Sequence changes in a minibinder for EutP

The target was EutP, a bacterial ethanolamine utilization protein. Its modelled binding site combined a partly hydrophobic helical surface with a neighbouring strand and an acidic loop.

Target sequence: MKTLLLIGRTGSGKTTLTQVLNKECVQYKKTQAVEVCENIIDTPGEYIENRAYYKALIVSSVEADIIAFIQDCTEEESLFPPEFAGAFQKTVIGIITKIDLCKCENSIKRAQKLLEVAGAKKIFKISSTENSGIDEIKKYIQ

Starting 78-residue minibinder: YEKVKAALARAWDSIRAGIREAEKGDLKKLRKLLKLRRRLRRALIRFGADPDGSEANEMRFMRKIMRKMDEFERIINQ

Computed backbone of the complex, before any changes:
């Protein structure tokens, strides 16, 4: 199972996604007594919000196999600089969260474009509250 | 900065290999290695919380990495 580092602003649904993915990992480890699945690394939201913390994000990525840029589809702006993915020397994917709150395809298309400008390769669309799109992410990091 | 990344890469490789071996049946060792991994992750968060990026902060974090690897060796050699 691959290790996934989540990068996103405070309130982007990053922590909820972490909990959902870790919950499923526990089910795969049913023969072991206690939670051994900690393959999802959450980062403080302020690290992407302030350029002074970018070194901490890069150092945090050393453990990870995959980096995920999290974009809330209700957010109109991205905190990810153009081509920020190039700083990590790892596979970078995008995850659009809270799609259940976006009734307009333009909001989803905007979020996808922001992640593409940041350099994310594969973009997933999810709602953690509706458990929508989570399985595709699980298959990708498996 | 590059030294920190290299030390972390070596530490994560070692810890990951140790966990993989312990998963084969040494549950006591596995629990210790998982706790060690969590503590190194927390130390990394604290390192990032000091954004000045001073050489002193990097040296403090390097010492923490080395102490965690000393603990790793003690766990492996039980």
């Amino acid at each position: 199972m691959k290790t996934l580092l989540l990068i996103g602003r405070t309130g982007s649904g990053k922590t909820t996604l972490t909990q959902v993915l870790n919950k499923e990992c526990v089910q795969y480890k049913k023969t072991q007594a206690v939670e051994v699945c900690e393959n999802i690394i959450d980062t403080p939201g302020e690290y992407i919000e302030n350029r002074a913390y970018y070194k901490a994000l890069i150092v945090s990525s050393v453990e990870a196999d995959i980096i995920a840029f999290i974009q809330d589809c209700t957010e109109e702006e991205s905190l990810f600089p153009p081509e920020f993915a190039g700083a990590f020397q790892k596979t970078v994917i995008g995850i659009i969260t809270k799609i259940d709150l976006c009734k307009c395809e333009n909001s989803i298309k905007r979020a996808q474009k922001l992640l593409e400008v940041a350099g994310a390769k594969k973009i997933f669309k999810i709602s953690s509250t509706e458990n929508s799109g989570i399985d595709e992410i699980k298959k990708y990091i498996q | 900065y590059e030294k920190v990344k290299a030390a972390l890469a070596r530490a994560w490789d070692s810890i990951r290999a140790g966990i993989r071996e312990a998963e084969k049946g040494d549950l006591k060792k596995l629990r210790k290695l998982l706790k060690l991994r969590r503590r190194l992750r927390r130390a990394l968060i604290r390192f990032g919380a000091d954004p000045d990026g001073s050489e002193a902060n990097e040296m403090r974090f390097m010492r923490k990495i080395m102490r965690k690897m000393d603990e790793f060796e003690r766990i492996i050699n039980q």

The helical part of the site included target Y53, K55, A56, V59, V62 and E63, while the loop carried E35, V36 and E38. All structures and outcomes here came from computational prediction, and none was measured. Each variant was compared with the current lead, initially the starting design.

1. R16K replaced an arginine in the binder's first helix that only grazed target E63. The prediction was essentially unchanged, and the replacement was not kept. The lysine hydrogen-bonded to the backbone of target E63 and formed a salt bridge with D65, but contacts lost elsewhere may have offset these.

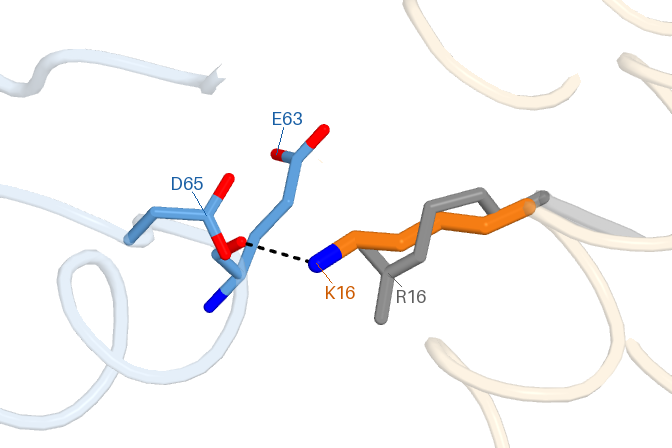
R16K near target E63 and D65, with the old side chain gray, the new one orange and target residues blue. Dashes in these pictures mark polar contacts in a single prediction; the text follows the consensus of the predictions, so the two can differ.

2. R41W changed a second-helix arginine that hydrogen-bonded to the target's E38 backbone, rested against I41 and formed a salt bridge with E63. The variant underperformed in silico and was dropped. It could not be placed reliably on the target, but tryptophan lacks the charge needed for that salt bridge.

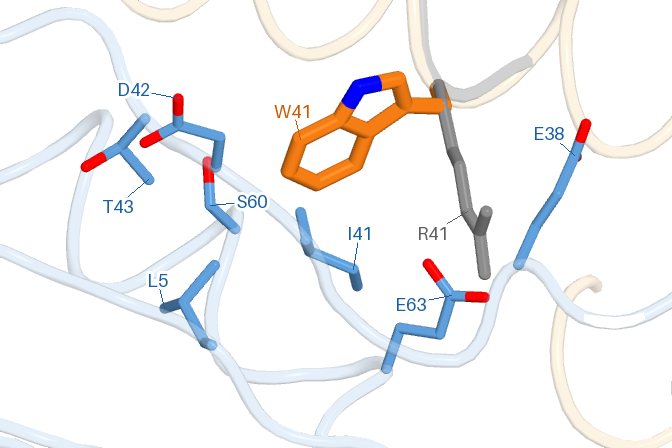
R41W, laid onto the earlier design's pose, near target E38, I41 and E63.

3. R37G removed a second-helix side chain that lightly brushed target V36, E38 and E63. The result was a predicted loss, so arginine stayed. The variant's placement was uncertain, and such light contacts explained little; glycine may have made the helix less stable.

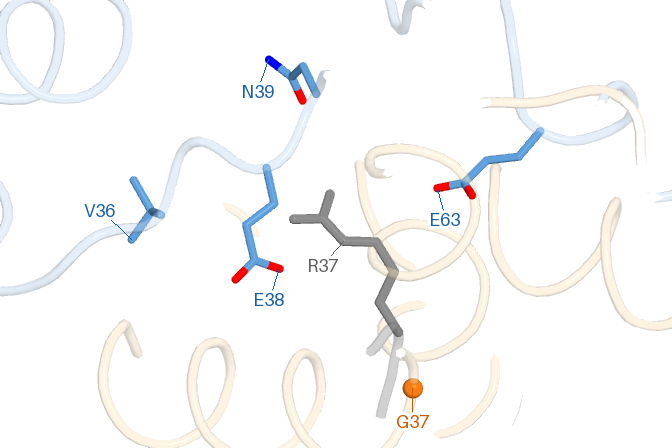
R37G, laid onto the earlier design's pose, near target V36, E38, N39 and E63.

4. R41K put another positive residue in place of the arginine that touched target E38, I41 and E63. It came out behind in the prediction and was set aside. No dependable binding geometry emerged. Charge alone was apparently insufficient, perhaps because arginine's broad guanidinium group can bridge partners more readily than lysine's amine.

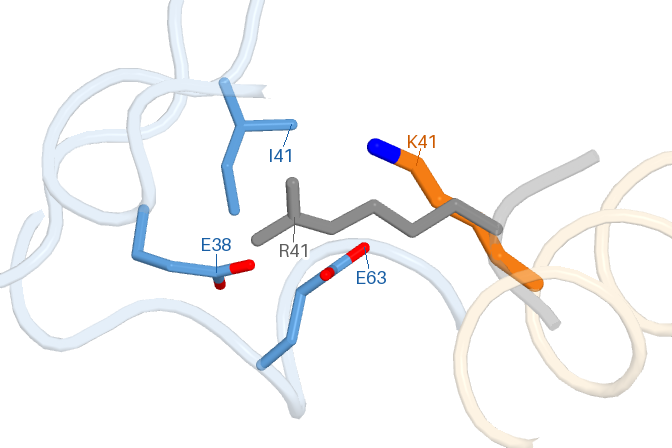
R41K beside target E38, I41 and E63.

5. I45M replaced a second-helix isoleucine whose backbone hydrogen-bonded to target Y47. This variant outperformed the start in silico and became the current lead. Methionine kept that bond and settled against target T43, P44, Y47 and S60. Its longer, unbranched side chain probably reached surface that isoleucine could not.

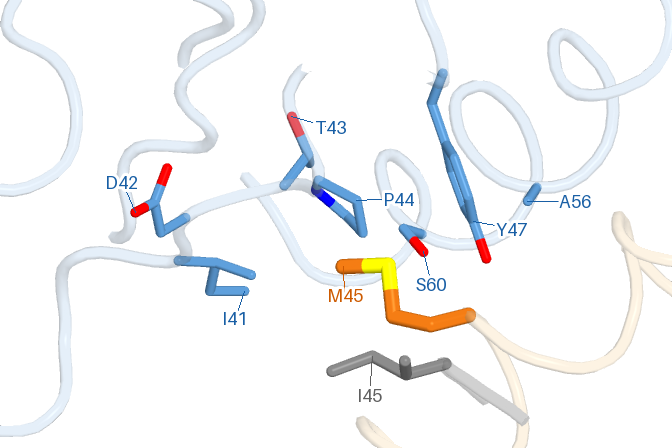
I45M among target T43, P44, Y47 and S60.

6. L44A shortened the neighbouring binder leucine, which lay against target V59. The predicted gain was large, and L44A joined I45M in the current lead. Alanine hardly reached V59, but binder G48 gained a backbone-to-backbone hydrogen bond with target A56. Less bulk may have let the helix sit closer there, outweighing contacts lost with target V36 and E38.

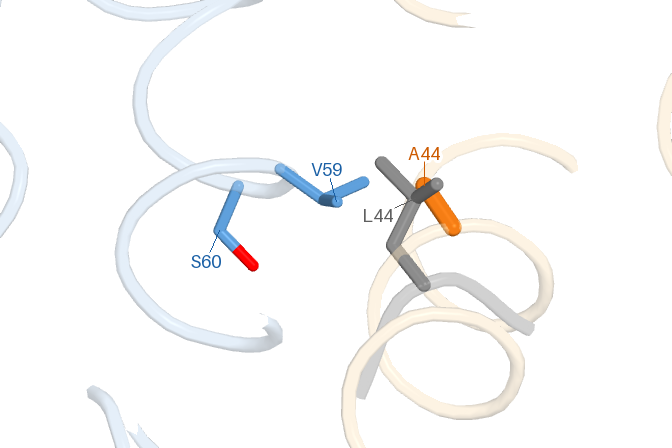
L44A beside target V59 and S60.

7. A49V enlarged an alanine at the end of the second helix that touched target Y53. The variant was expected to be a weaker binder and was not retained. Valine contacted both Y47 and Y53 on the target, so contacts alone did not explain the result. Its branched shape may have suited the helix less well.

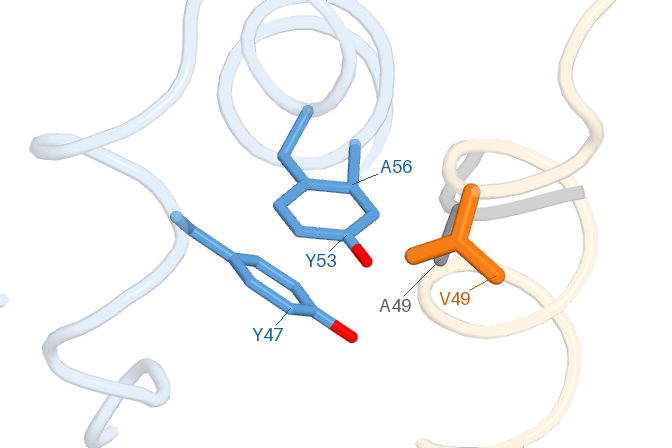
A49V near target Y47, Y53 and A56.

8. G48S added a small polar side chain to the second-helix glycine whose backbone bonded to target A56. It came out far behind in the prediction, and glycine stayed. Serine pressed against A56 without that hydrogen bond, while binder F47 and A49 lost contact with target K55 and Y53, respectively. The side chain probably obstructed close approach.

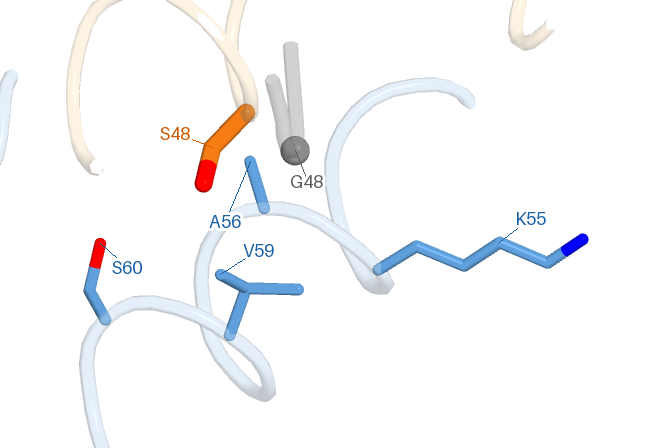
G48S near target K55, A56, V59 and S60.

9. W12H put a smaller ring in place of the first-helix tryptophan that covered target V62 and E63. A predicted loss followed, leaving the current lead unchanged. Histidine touched E63 but no longer V62, suggesting that the broad hydrophobic face of tryptophan mattered.

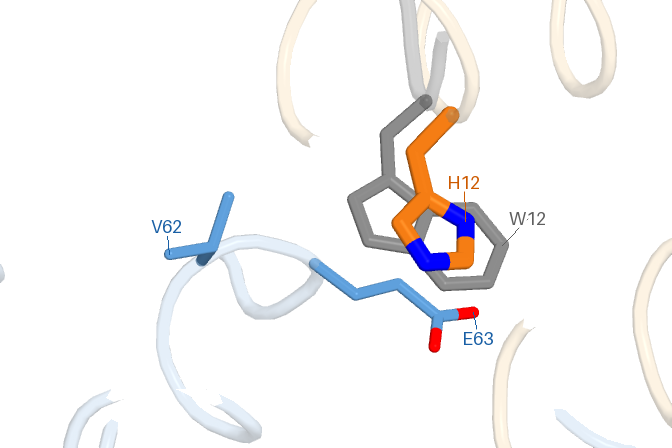
W12H beside target V62 and E63.

10. W12R exchanged the same tryptophan, on target V62 and E63, for a charged residue. This variant underperformed by a wide margin in silico and was discarded. Arginine touched E63 and hydrogen-bonded to the V62 backbone, but lay close to target K90. Repulsion between positive charges likely compounded the loss of hydrophobic packing.

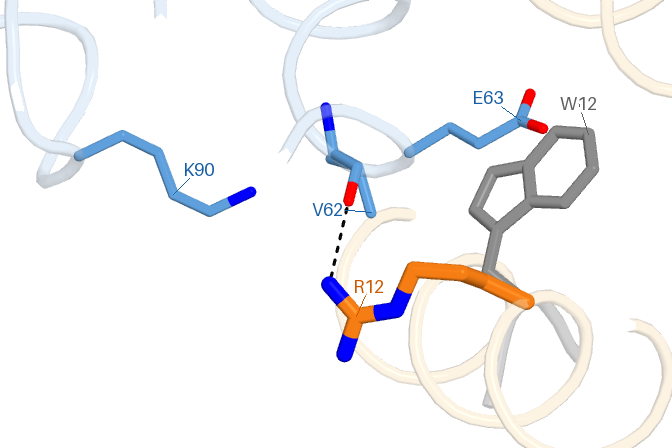
W12R near target V62, E63 and K90.

11. R37K replaced an arginine that, in the current lead, hydrogen-bonded to the backbone of target E38. The two designs came out about level in the prediction, and arginine was retained. Lysine made the same bond. Taken with R37G, this suggested that either long, positive side chain could serve here.

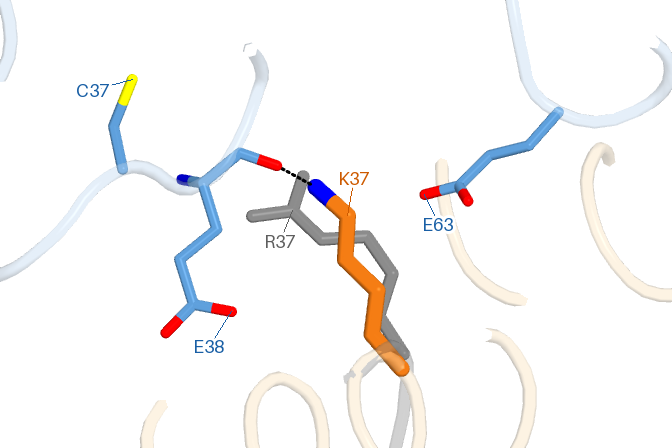
R37K near target C37, E38 and E63.

12. G48Q introduced a long polar side chain where the binder's backbone met that of target A56. The variant was expected to be a much weaker binder and was rejected. The backbone bond disappeared, glutamine only skimmed target Y53, and binder A49 lost its contact with that tyrosine. There was probably no room for glutamine in the previous arrangement.

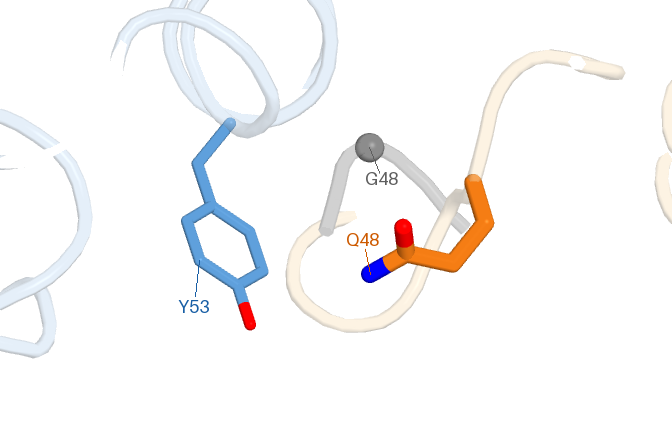
G48Q near target Y53, with the old binder laid onto the new pose.

13. G48A added just a methyl group to the glycine bonded to target A56. The predicted loss was large, so glycine again remained. Alanine touched target A56 and V59, but the backbone bond was absent, as were the binder's contacts from K5 to target V62, M45 to Y47 and F47 to K55. Even a methyl group seemed to wedge the surfaces apart.

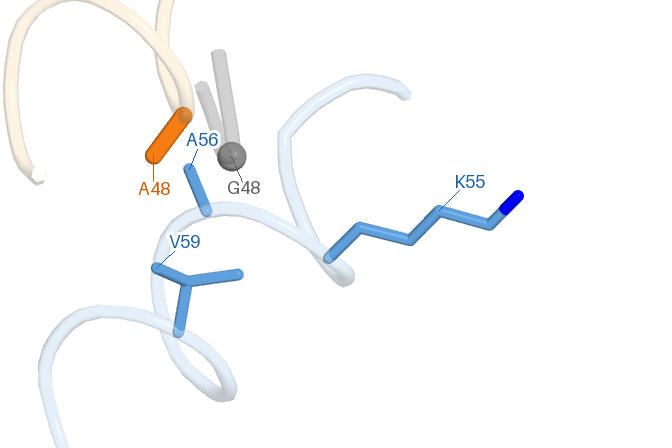
G48A near target K55, A56 and V59.

14. M45R placed a charge where the binder's methionine nestled against target P44 and Y47. It underperformed in silico, and methionine was kept. Arginine hydrogen-bonded to the backbone of target D42 instead, which apparently did not compensate for losing nonpolar contact with the proline and tyrosine rings.

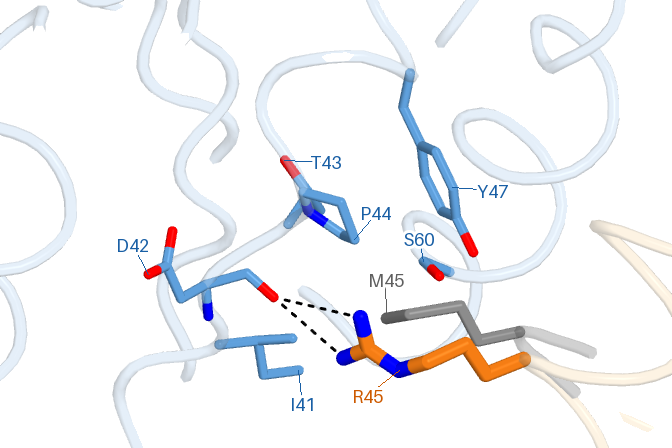
M45R near target D42, P44 and Y47.

15. Y1M changed the binder's first residue, a loop tyrosine resting on target K55. The variant came out ahead in the prediction and became the current lead. Methionine reached both K55 and V59, perhaps because its flexible chain fitted the surface more closely. Elsewhere, binder R31 gained a salt bridge with target E35, and the binder's D50 backbone bonded to K55, which may also have helped.

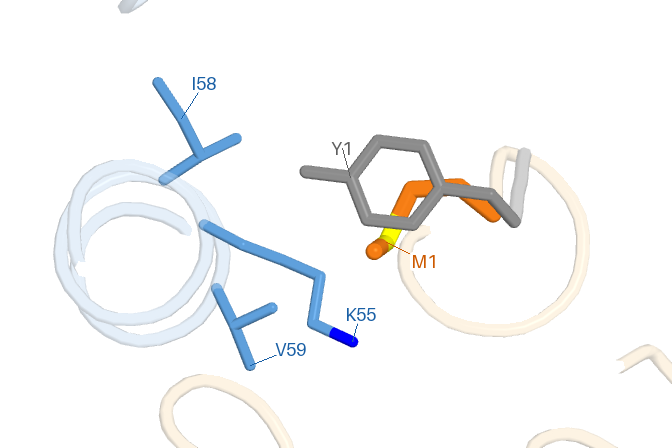
Y1M beside target K55, I58 and V59.

16. R41L substituted a hydrophobic residue for the arginine linking target E38, I41 and E63. It fell far behind the current lead in the prediction and was not adopted. Leucine preserved the contact with I41 but made neither the hydrogen bond nor the salt bridge. Binder R37 paired with target E63 instead, apparently an inadequate substitute.

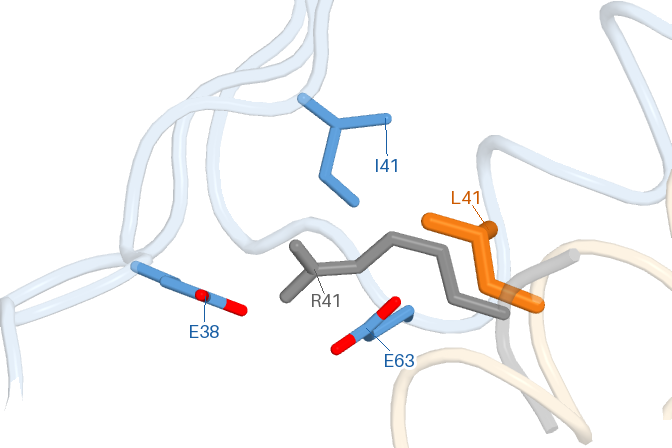
R41L beside target E38, I41 and E63.

17. A49G removed the binder methyl group that lay against target Y53. This brought a predicted loss, and alanine stayed. Glycine made only marginal contact with target A56, and binder R31 lost its hold on target E35. Reduced packing or a looser helix end could have been responsible.

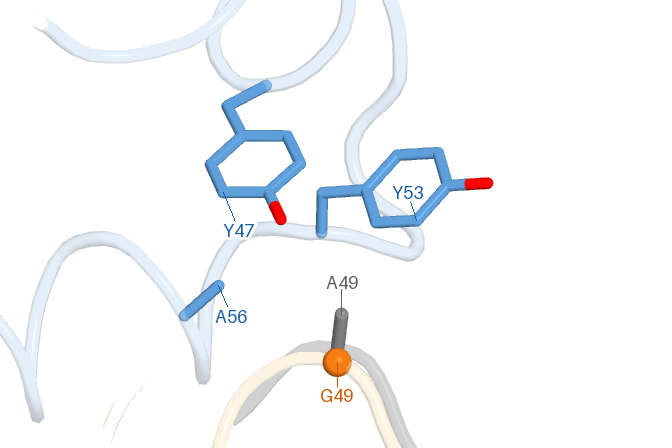
A49G near target Y47, Y53 and A56.

The best design overall carried Y1M, L44A and I45M. It was expected to be a much stronger binder than the start, and its interface was predicted with confidence.

Final sequence: MEKVKAALARAWDSIRAGIREAEKGDLKKLRKLLKLRRRLRRAAMRFGADPDGSEANEMRFMRKIMRKMDEFERIINQ

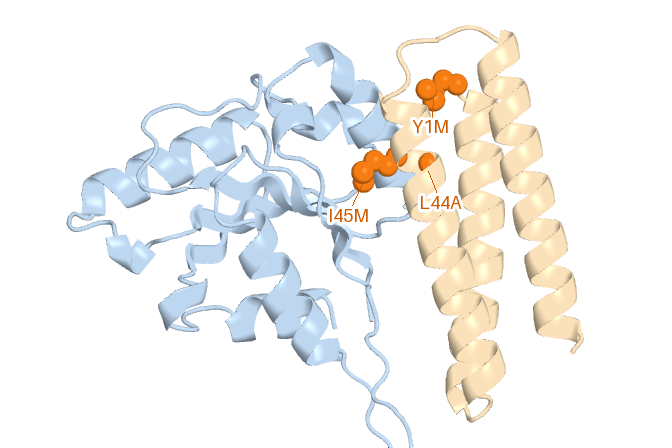
The whole final complex, with the target pale blue, the binder pale orange and side chains that differ from the start as orange spheres.

Against EutP, the predictions favored a second helix able to lie close to target A56 and V59. That meant alanine rather than leucine at binder position 44 and glycine at 48, where every side chain tried caused a large predicted loss. At 49, facing target Y53, alanine was preferred to both valine and glycine.

Around this close fit, the predictions favored hydrophobic side chains: methionine at binder position 45 against target P44 and Y47, methionine at 1 against K55 and V59, and tryptophan at 12 over V62. Arginine at 12 or 45 and histidine at 12 were choices to avoid. Toward the acidic part of the site, they favored arginine specifically at binder position 41, joining the target's E38 backbone to E63, while position 37 accepted arginine or lysine but fared worse with glycine.